Fitting a minibinder to a bacterial N-acetyltransferase domain

A leucine on one of the target's helices sat at the center of this binding site, with a phenylalanine and another leucine beside it and charged residues around the rim. The target was a bacterial N-acetyltransferase domain-containing protein, and the binder was a 72-residue minibinder with four helices. All structures and binding effects described here were computed, and none was measured.

Target sequence: MHHPDLAIRPYQASDEAAVIQLWQACGLTRPWNDPRKDIARKLTVQPEWFLVGAAQGRIVASVMAGYDGHRGWINYLSVDPACRKRGYGKALVDAVEQRFIEAGCPKINLLIRGDNVAVQDFYRLLGFTQDDVISYGKRLIPDTGEQAWG

Starting binder: MSLFEEFLRYLERRGDSSAARIFRRMIEMLLEVPPEDDPEAAERWLEALEDIFGEEEARLLYEMIRRAVEEQ

Structure prediction before any mutation:
Amino acid sequence: MHHPDLAIRPYQASDEAAVIQLWQACGLTRPWNDPRKDIARKLTVQPEWFLVGAAQGRIVASVMAGYDGHRGWINYLSVDPACRKRGYGKALVDAVEQRFIEAGCPKINLLIRGDNVAVQDFYRLLGFTQDDVISYGKRLIPDTGEQAWG
Amino acid sequence: MSLFEEFLRYLERRGDSSAARIFRRMIEMLLEVPPEDDPEAAERWLEALEDIFGEEEARLLYEMIRRAVEEQ
């Protein structure tokens, strides 16, 4: 769905401070993880799929999407808490879905914390269903226990 | 024609087939877990609908969905 109040476009380097502030307002940053490193890594892999949403020139939403040739992925979907209840989250999901369809991607995956029921409900309404799988992860580059970034 | 079907036709006339799909999903959720059985879930679902469509439109649409479910 096109949303007339929200301009969705690829991330640009000038957006960094605004996007980090948005992620902090959404509770998506941690002291031991430097969000600048997450952005720098994303800029080396399908940077055109790192989208921001601007309302009246201000960054109020963002999403990191990616297609690995098997599945599409949505990470870091964020909407400024002061701008919720305006359909911006759906607008970003629609924008990445269109990109996945154009790429021939057959299915989108994402991970939601088990206790984040609100986000689960949001995606359920958008047609996502829980897969009958267990997710396993292995850290390849340790977070340094030396410093917190924030 | 049921109120439910009239509402879905309204959404389809707007050219918003994804909205029609979302409302079918919400109806399924409310039929499975009625609001009187879990009012906290119902409130969360209204908030999710507001995040999807915007507060004003979502509240109007939620009222229609509630009535359609109650007629079941």

That leucine was the target's Leu125. The binder's second helix lay against it, while the third reached the target's Asp121, Phe122 and the loop from Arg84 to Gly87. A script chose the mutations, applying each set to the best binder so far, the running best.

The first mutant combined Ile22→Leu, Leu49→Ile and Glu50→Arg. Ile22 had rested on the target's Lys90 and Leu125, Leu49 had grazed Leu125, and Glu50 had formed a salt bridge with the target's Lys85. Predicted engagement of the target waned sharply, and no reliable bound structure emerged. An arginine facing that lysine probably turned attraction into repulsion, though the other mutations may have contributed.

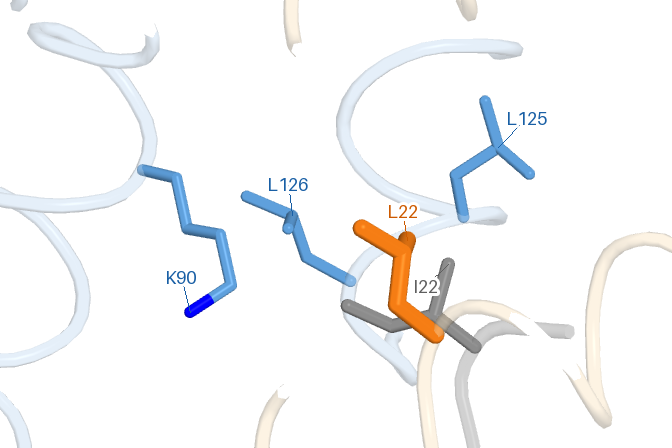
Ile22→Leu, with the old side chain in gray, the new one in orange, and target Lys90, Leu125 and Leu126 in blue. Only one of the repeated predictions is pictured each time, with dashes for its possible hydrogen bonds; the text goes by what most predictions agree on, which may be fewer bonds.

Ile52→Val shortened a third-helix side chain nestled among the target's Lys90, Phe122, Leu125 and Leu126. Introduced into the starting design, it produced a loss in predicted binding. Valine reached the same residues, but with one carbon fewer it probably filled the space less snugly in this version of the binder.

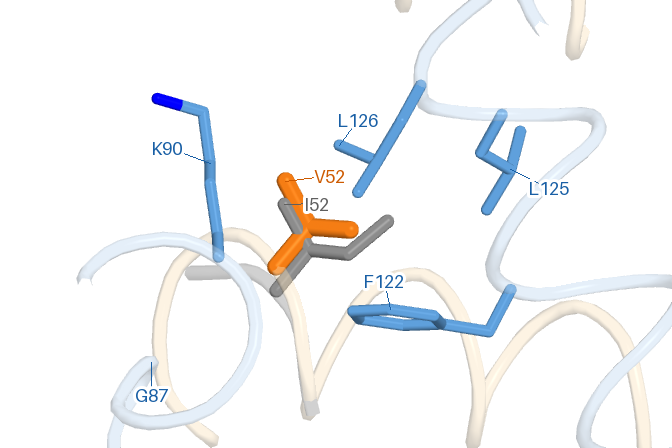
Ile52→Val with target Gly87, Lys90, Phe122, Leu125 and Leu126.

Next came Ile22→Glu, Arg44→Lys and Asp51→Asn. Ile22 had lain against the target's Lys90 and Leu125, while Arg44 had touched target Val117 and paired with Asp121. Asp51 had held the target's loop through a salt bridge to Arg84 and hydrogen bonds to the backbone. In silico, affinity declined steeply relative to the running best, leaving no trustworthy pose. Placing a charge beside a leucine and removing one opposite an arginine were both plausible costs.

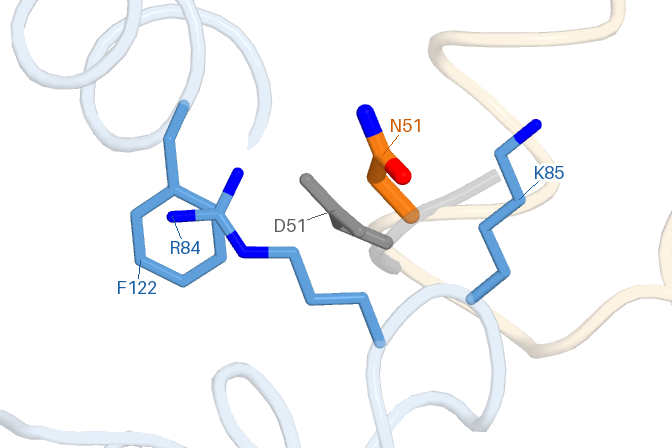
Asp51→Asn with target Arg84, Lys85 and Phe122.

Another mutant carried Ile22→Val, Arg25→Glu and Arg44→Gln. Ile22 and Arg25 had both leaned on the target's Leu125, Arg25 had hydrogen-bonded to the backbone of target Arg124, and Arg44 had paired with target Asp121. The binder's modelled hold was much weaker, and its placement became uncertain. Glutamine cannot form a salt bridge, and glutamate cannot donate a hydrogen bond to a backbone carbonyl, so either could have hurt.

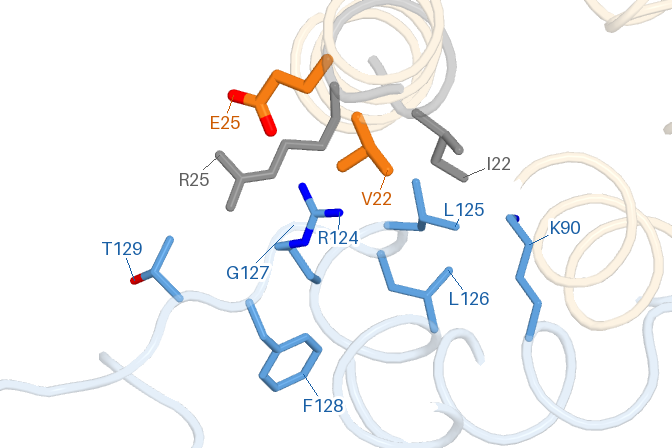
Arg25→Glu and Ile22→Val with target Lys90 and the stretch from Arg124 to Thr129.

Arg25→Asn and Asp51→Glu were tried together, altering the residues that had bonded to the target's backbone at Arg124 and at Lys85 and Gly87, respectively. The predicted call was enhanced binding. Asn25 hydrogen-bonded to the backbone of target Leu125, while the longer Glu51 kept the loop hydrogen bonds and lay along target Arg84, Lys85 and Phe122, though without the salt bridge. The binder's Glu32 also paired with target Arg124. A closer fit at either position could explain the gain, and both mutations were carried forward.

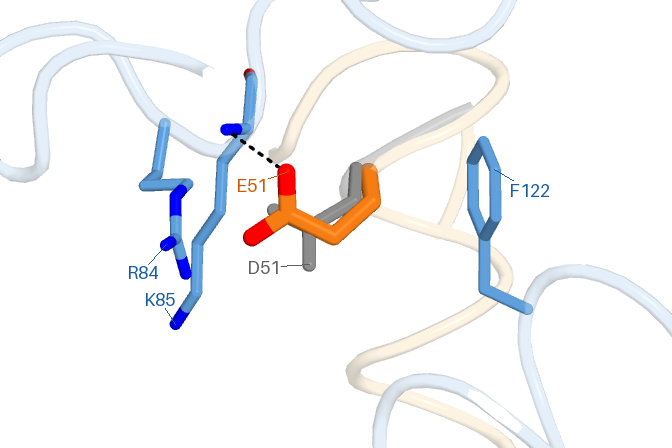
Asp51→Glu with target Arg84, Lys85 and Phe122.

Ile22→Ala, Arg44→Ser and Ile52→Val each shrank a side chain. Both isoleucines had touched the target's Lys90, Leu125 and Leu126, and Arg44 had reached its Val117 and Asp121. Computed engagement waned. Ala22 met target Leu125 through packing and a backbone hydrogen bond, Val52 kept its neighbors, and the binder's Asp16 paired with target Lys90. Ser44 offered Asp121 only a hydrogen bond, making the lost salt bridge a reasonable suspect.

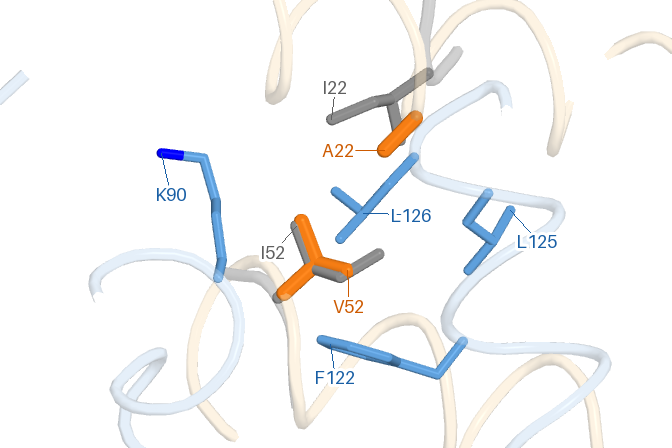
Ile52→Val and Ile22→Ala with target Lys90, Phe122, Leu125 and Leu126.

Ile22→Ala and Ile52→Val then returned with Phe7→Met, which altered a first-helix residue that had no lasting contact with the target. Introduced into the running best, the trio produced a gain in predicted binding and was kept. Ala22 touched only target Leu125, and Val52 retained its partners. The binder's Arg14 and Asp16 reached target Met1, and Asp16 paired with target Lys90, while the Glu32 salt bridge disappeared. Since valine alone had hurt earlier, its effect may have depended on its surroundings, or its companions may have outweighed it.

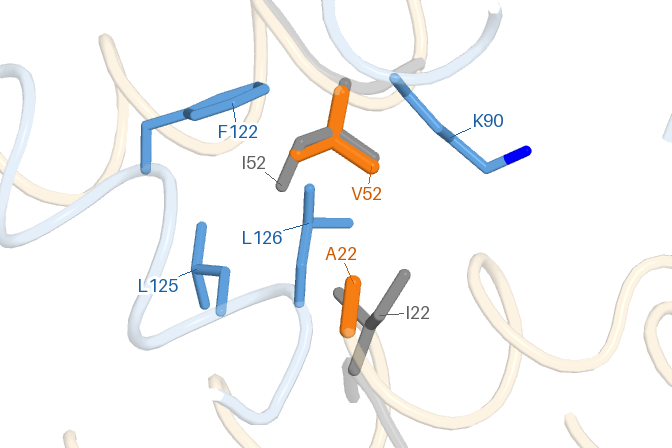
Ile52→Val and Ile22→Ala beside target Lys90, Phe122, Leu125 and Leu126.

Gly15→Leu added a side chain to a binder loop where glycine had just brushed the target's Met1. In silico, affinity declined relative to the running best. Leu15 found no stable partner, and neighboring Arg14 came away from Met1. Glycine allows backbone angles that leucine disfavors, so the loop may have been strained.

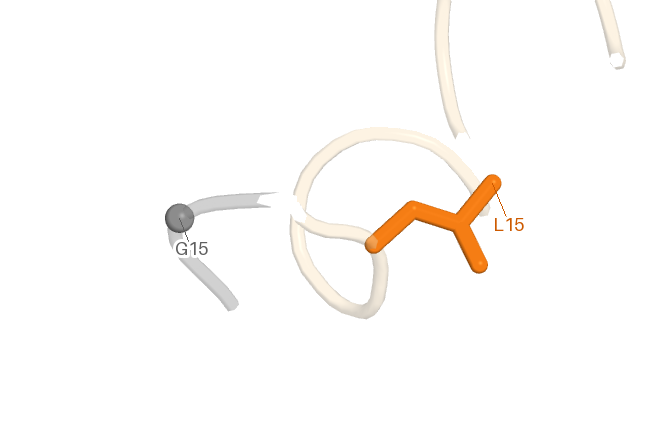
Gly15→Leu, with the old binder laid onto the new pose and no target residue near enough to draw.

Arg44→Ser was then tested alone, replacing the arginine that lay across the target's Val117 and paired with its Asp121. The binder's predicted hold was far weaker. Serine hydrogen-bonded to Asp121 but no longer reached Val117, and the binder's Arg14 left target Met1. This position apparently benefited from both length and positive charge, which also fitted the earlier loss involving Ser44.

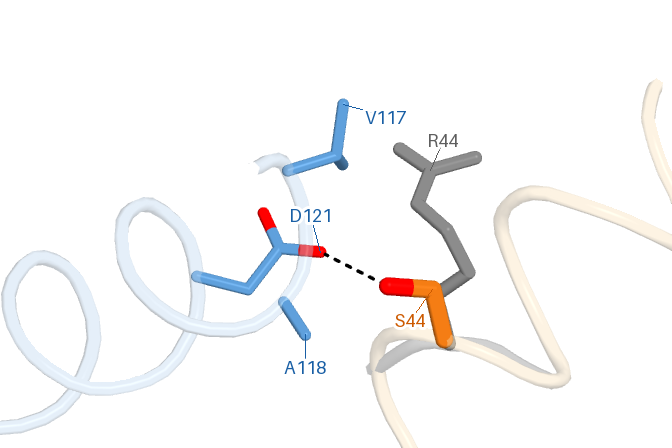
Arg44→Ser with target Val117, Ala118 and Asp121.

Phe23→His, Leu61→Ala and Glu70→Arg changed residues that made no sustained contact with the target. The prediction was greatly reduced binding. The replacements also stayed clear of it, yet the binder's Trp45 lost its hydrogen bond to target Asp121, and Arg14 left target Met1. Losing large hydrophobic side chains may have loosened the bundle that positioned the interface.

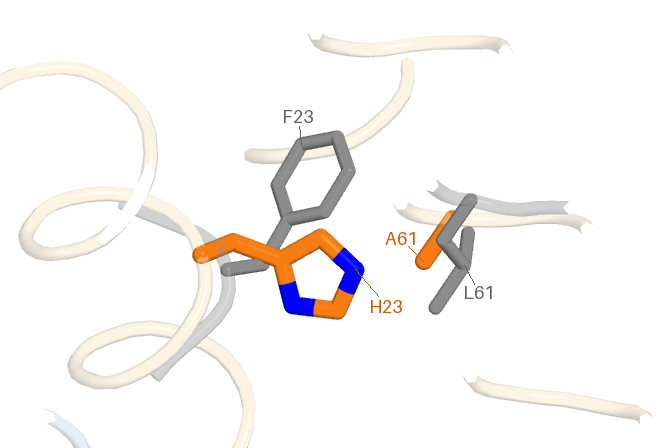
Phe23→His and Leu61→Ala, with no target residue near enough to draw.

Leu11→Phe enlarged a first-helix residue that likewise lay off the interface. Predicted engagement intensified, and this mutant became the running best. Phe11 did not settle against the target, and the binder's Arg14 lost its contact with target Met1, so the contacts did not explain the gain. Better packing within the binder was one possibility.

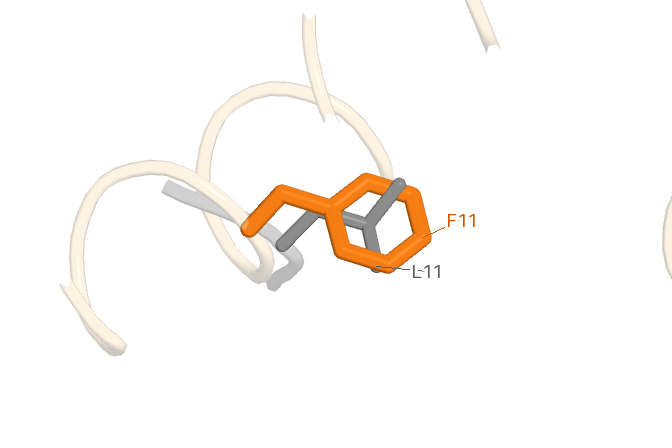
Leu11→Phe, with no target residue in drawing range.

Met26→Gly removed a second-helix side chain that had pressed on the target's Leu125. Introduced into the running best, it produced a large loss in computed binding. Gly26 scarcely reached the leucine, the binder's Ala22 lost its backbone hydrogen bond to it, and the binder's Arg21 left target Leu126 and Gly127. New salt bridges to target Glu97 and Arg124 did not compensate. Glycine probably both opened a gap and destabilized the helix.

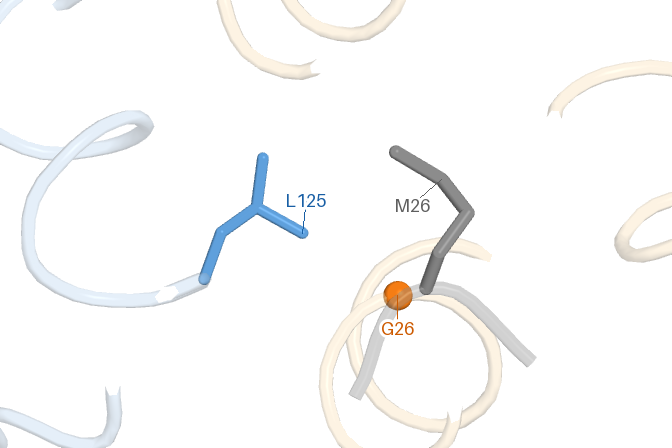
Met26→Gly with target Leu125.

Phe23→Leu and Ala42→Leu altered the second and third helices at positions with no regular target partner. In silico, affinity fell far below that of the running best. Neither leucine engaged the target, but the binder's Arg21 and Ala22 lost the same contacts as in the previous mutant. Altered internal packing may have shifted the second helix, although neither mutation could be blamed alone.

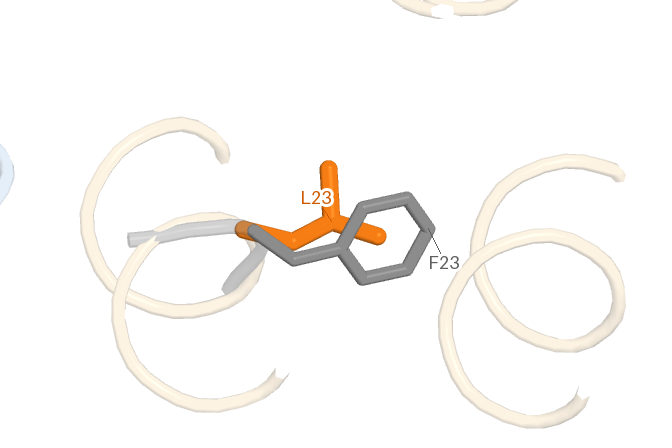
Phe23→Leu, with no target residue close enough to show.

Asn25→Met, Trp45→His and Val52→Pro came next. Asn25 had bonded to the backbone of target Arg124 and Leu125, Trp45 had rested on target Asp121, and Val52 had occupied the hydrophobic patch. The binder's expected hold was much weaker, with no dependable pose to inspect. Methionine's side chain cannot donate those hydrogen bonds, and proline tends to disrupt helices, so there were several likely causes.

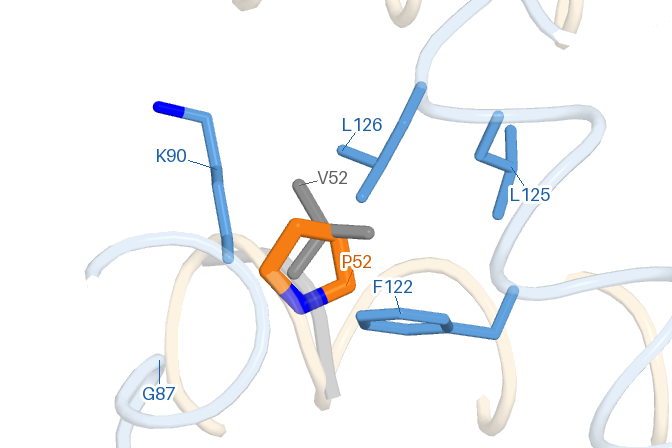
Val52→Pro with target Gly87, Lys90, Phe122, Leu125 and Leu126.

Met29→Phe, Trp45→Ser and Glu55→Tyr spanned the site. Met29 had covered target Arg124 and Leu125, Trp45 had touched target Asp121, and Glu55 had shared a backbone hydrogen bond with target Lys85. The predicted call was sharply reduced binding. Tyr55 kept that bond, but Phe29 and Ser45 lost touch with the target, as did the binder's Arg44. That edge of the interface appeared to have lifted away.

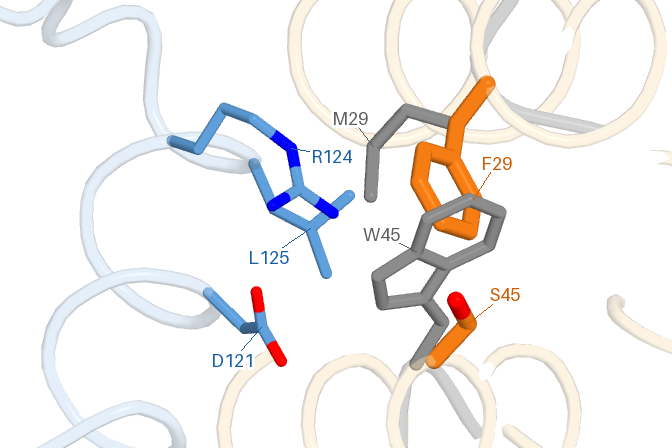
Trp45→Ser and Met29→Phe with target Asp121, Arg124 and Leu125.

Ile27→Leu, Leu31→Arg and Phe53→Leu replaced residues that had no persistent target contacts. Predicted engagement remained about the same, and the running best stood. Leu53 now touched target Lys90, while the other two stayed off the interface. Either that contact was worth little, or the mutations offset one another.

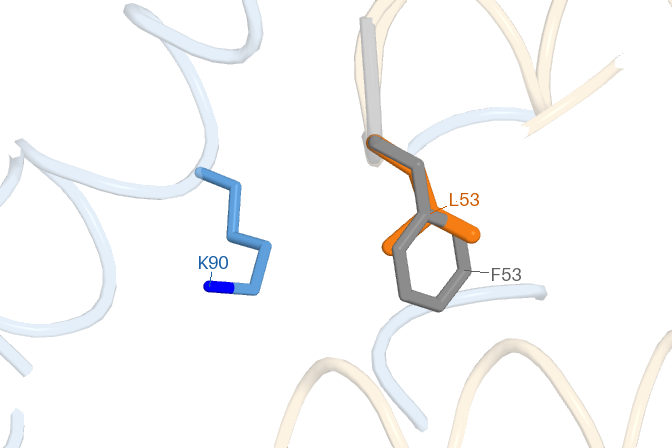
Phe53→Leu with target Lys90.

The best design overall was therefore the Leu11→Phe mutant, which also carried Phe7→Met, Ile22→Ala, Arg25→Asn, Asp51→Glu and Ile52→Val. It was predicted to bind far better than the starting design, with a confidently modelled interface.

Final binder: MSLFEEMLRYFERRGDSSAARAFRNMIEMLLEVPPEDDPEAAERWLEALEEVFGEEEARLLYEMIRRAVEEQ

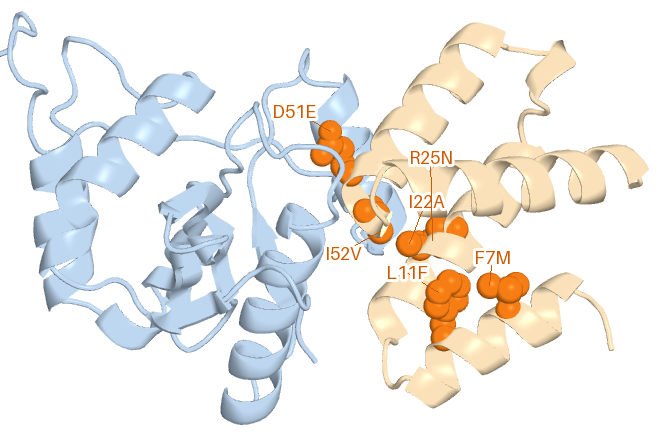
The whole final complex, with the target in pale blue, the binder in pale orange and side chains that differ from the start as orange spheres.

The predictions favored a binder that surrounded the target's Leu125 with nonpolar side chains, here Ala22, Met26, Met29, Leu49 and Val52, with Asn25 hydrogen-bonding to the nearby backbone. The smaller residues at 22 and 52 were favored only in combination with Met7. At the rim, the preferred design matched the target's charges: a long, positive Arg44, flanked by Trp45, faced target Asp121, while the binder's Glu50, Glu51 and Asp16 faced target Lys85, Arg84 and Lys90, respectively. Behind the interface, the predictions favored phenylalanine at binder position 11 and glycine at 15. The clearest things to avoid were cutting back Arg44 or Met26. Combined mutants also argued, less directly, against replacing Phe23 or Trp45, or placing a charge at 22, a positive residue at 50 or a proline at 52.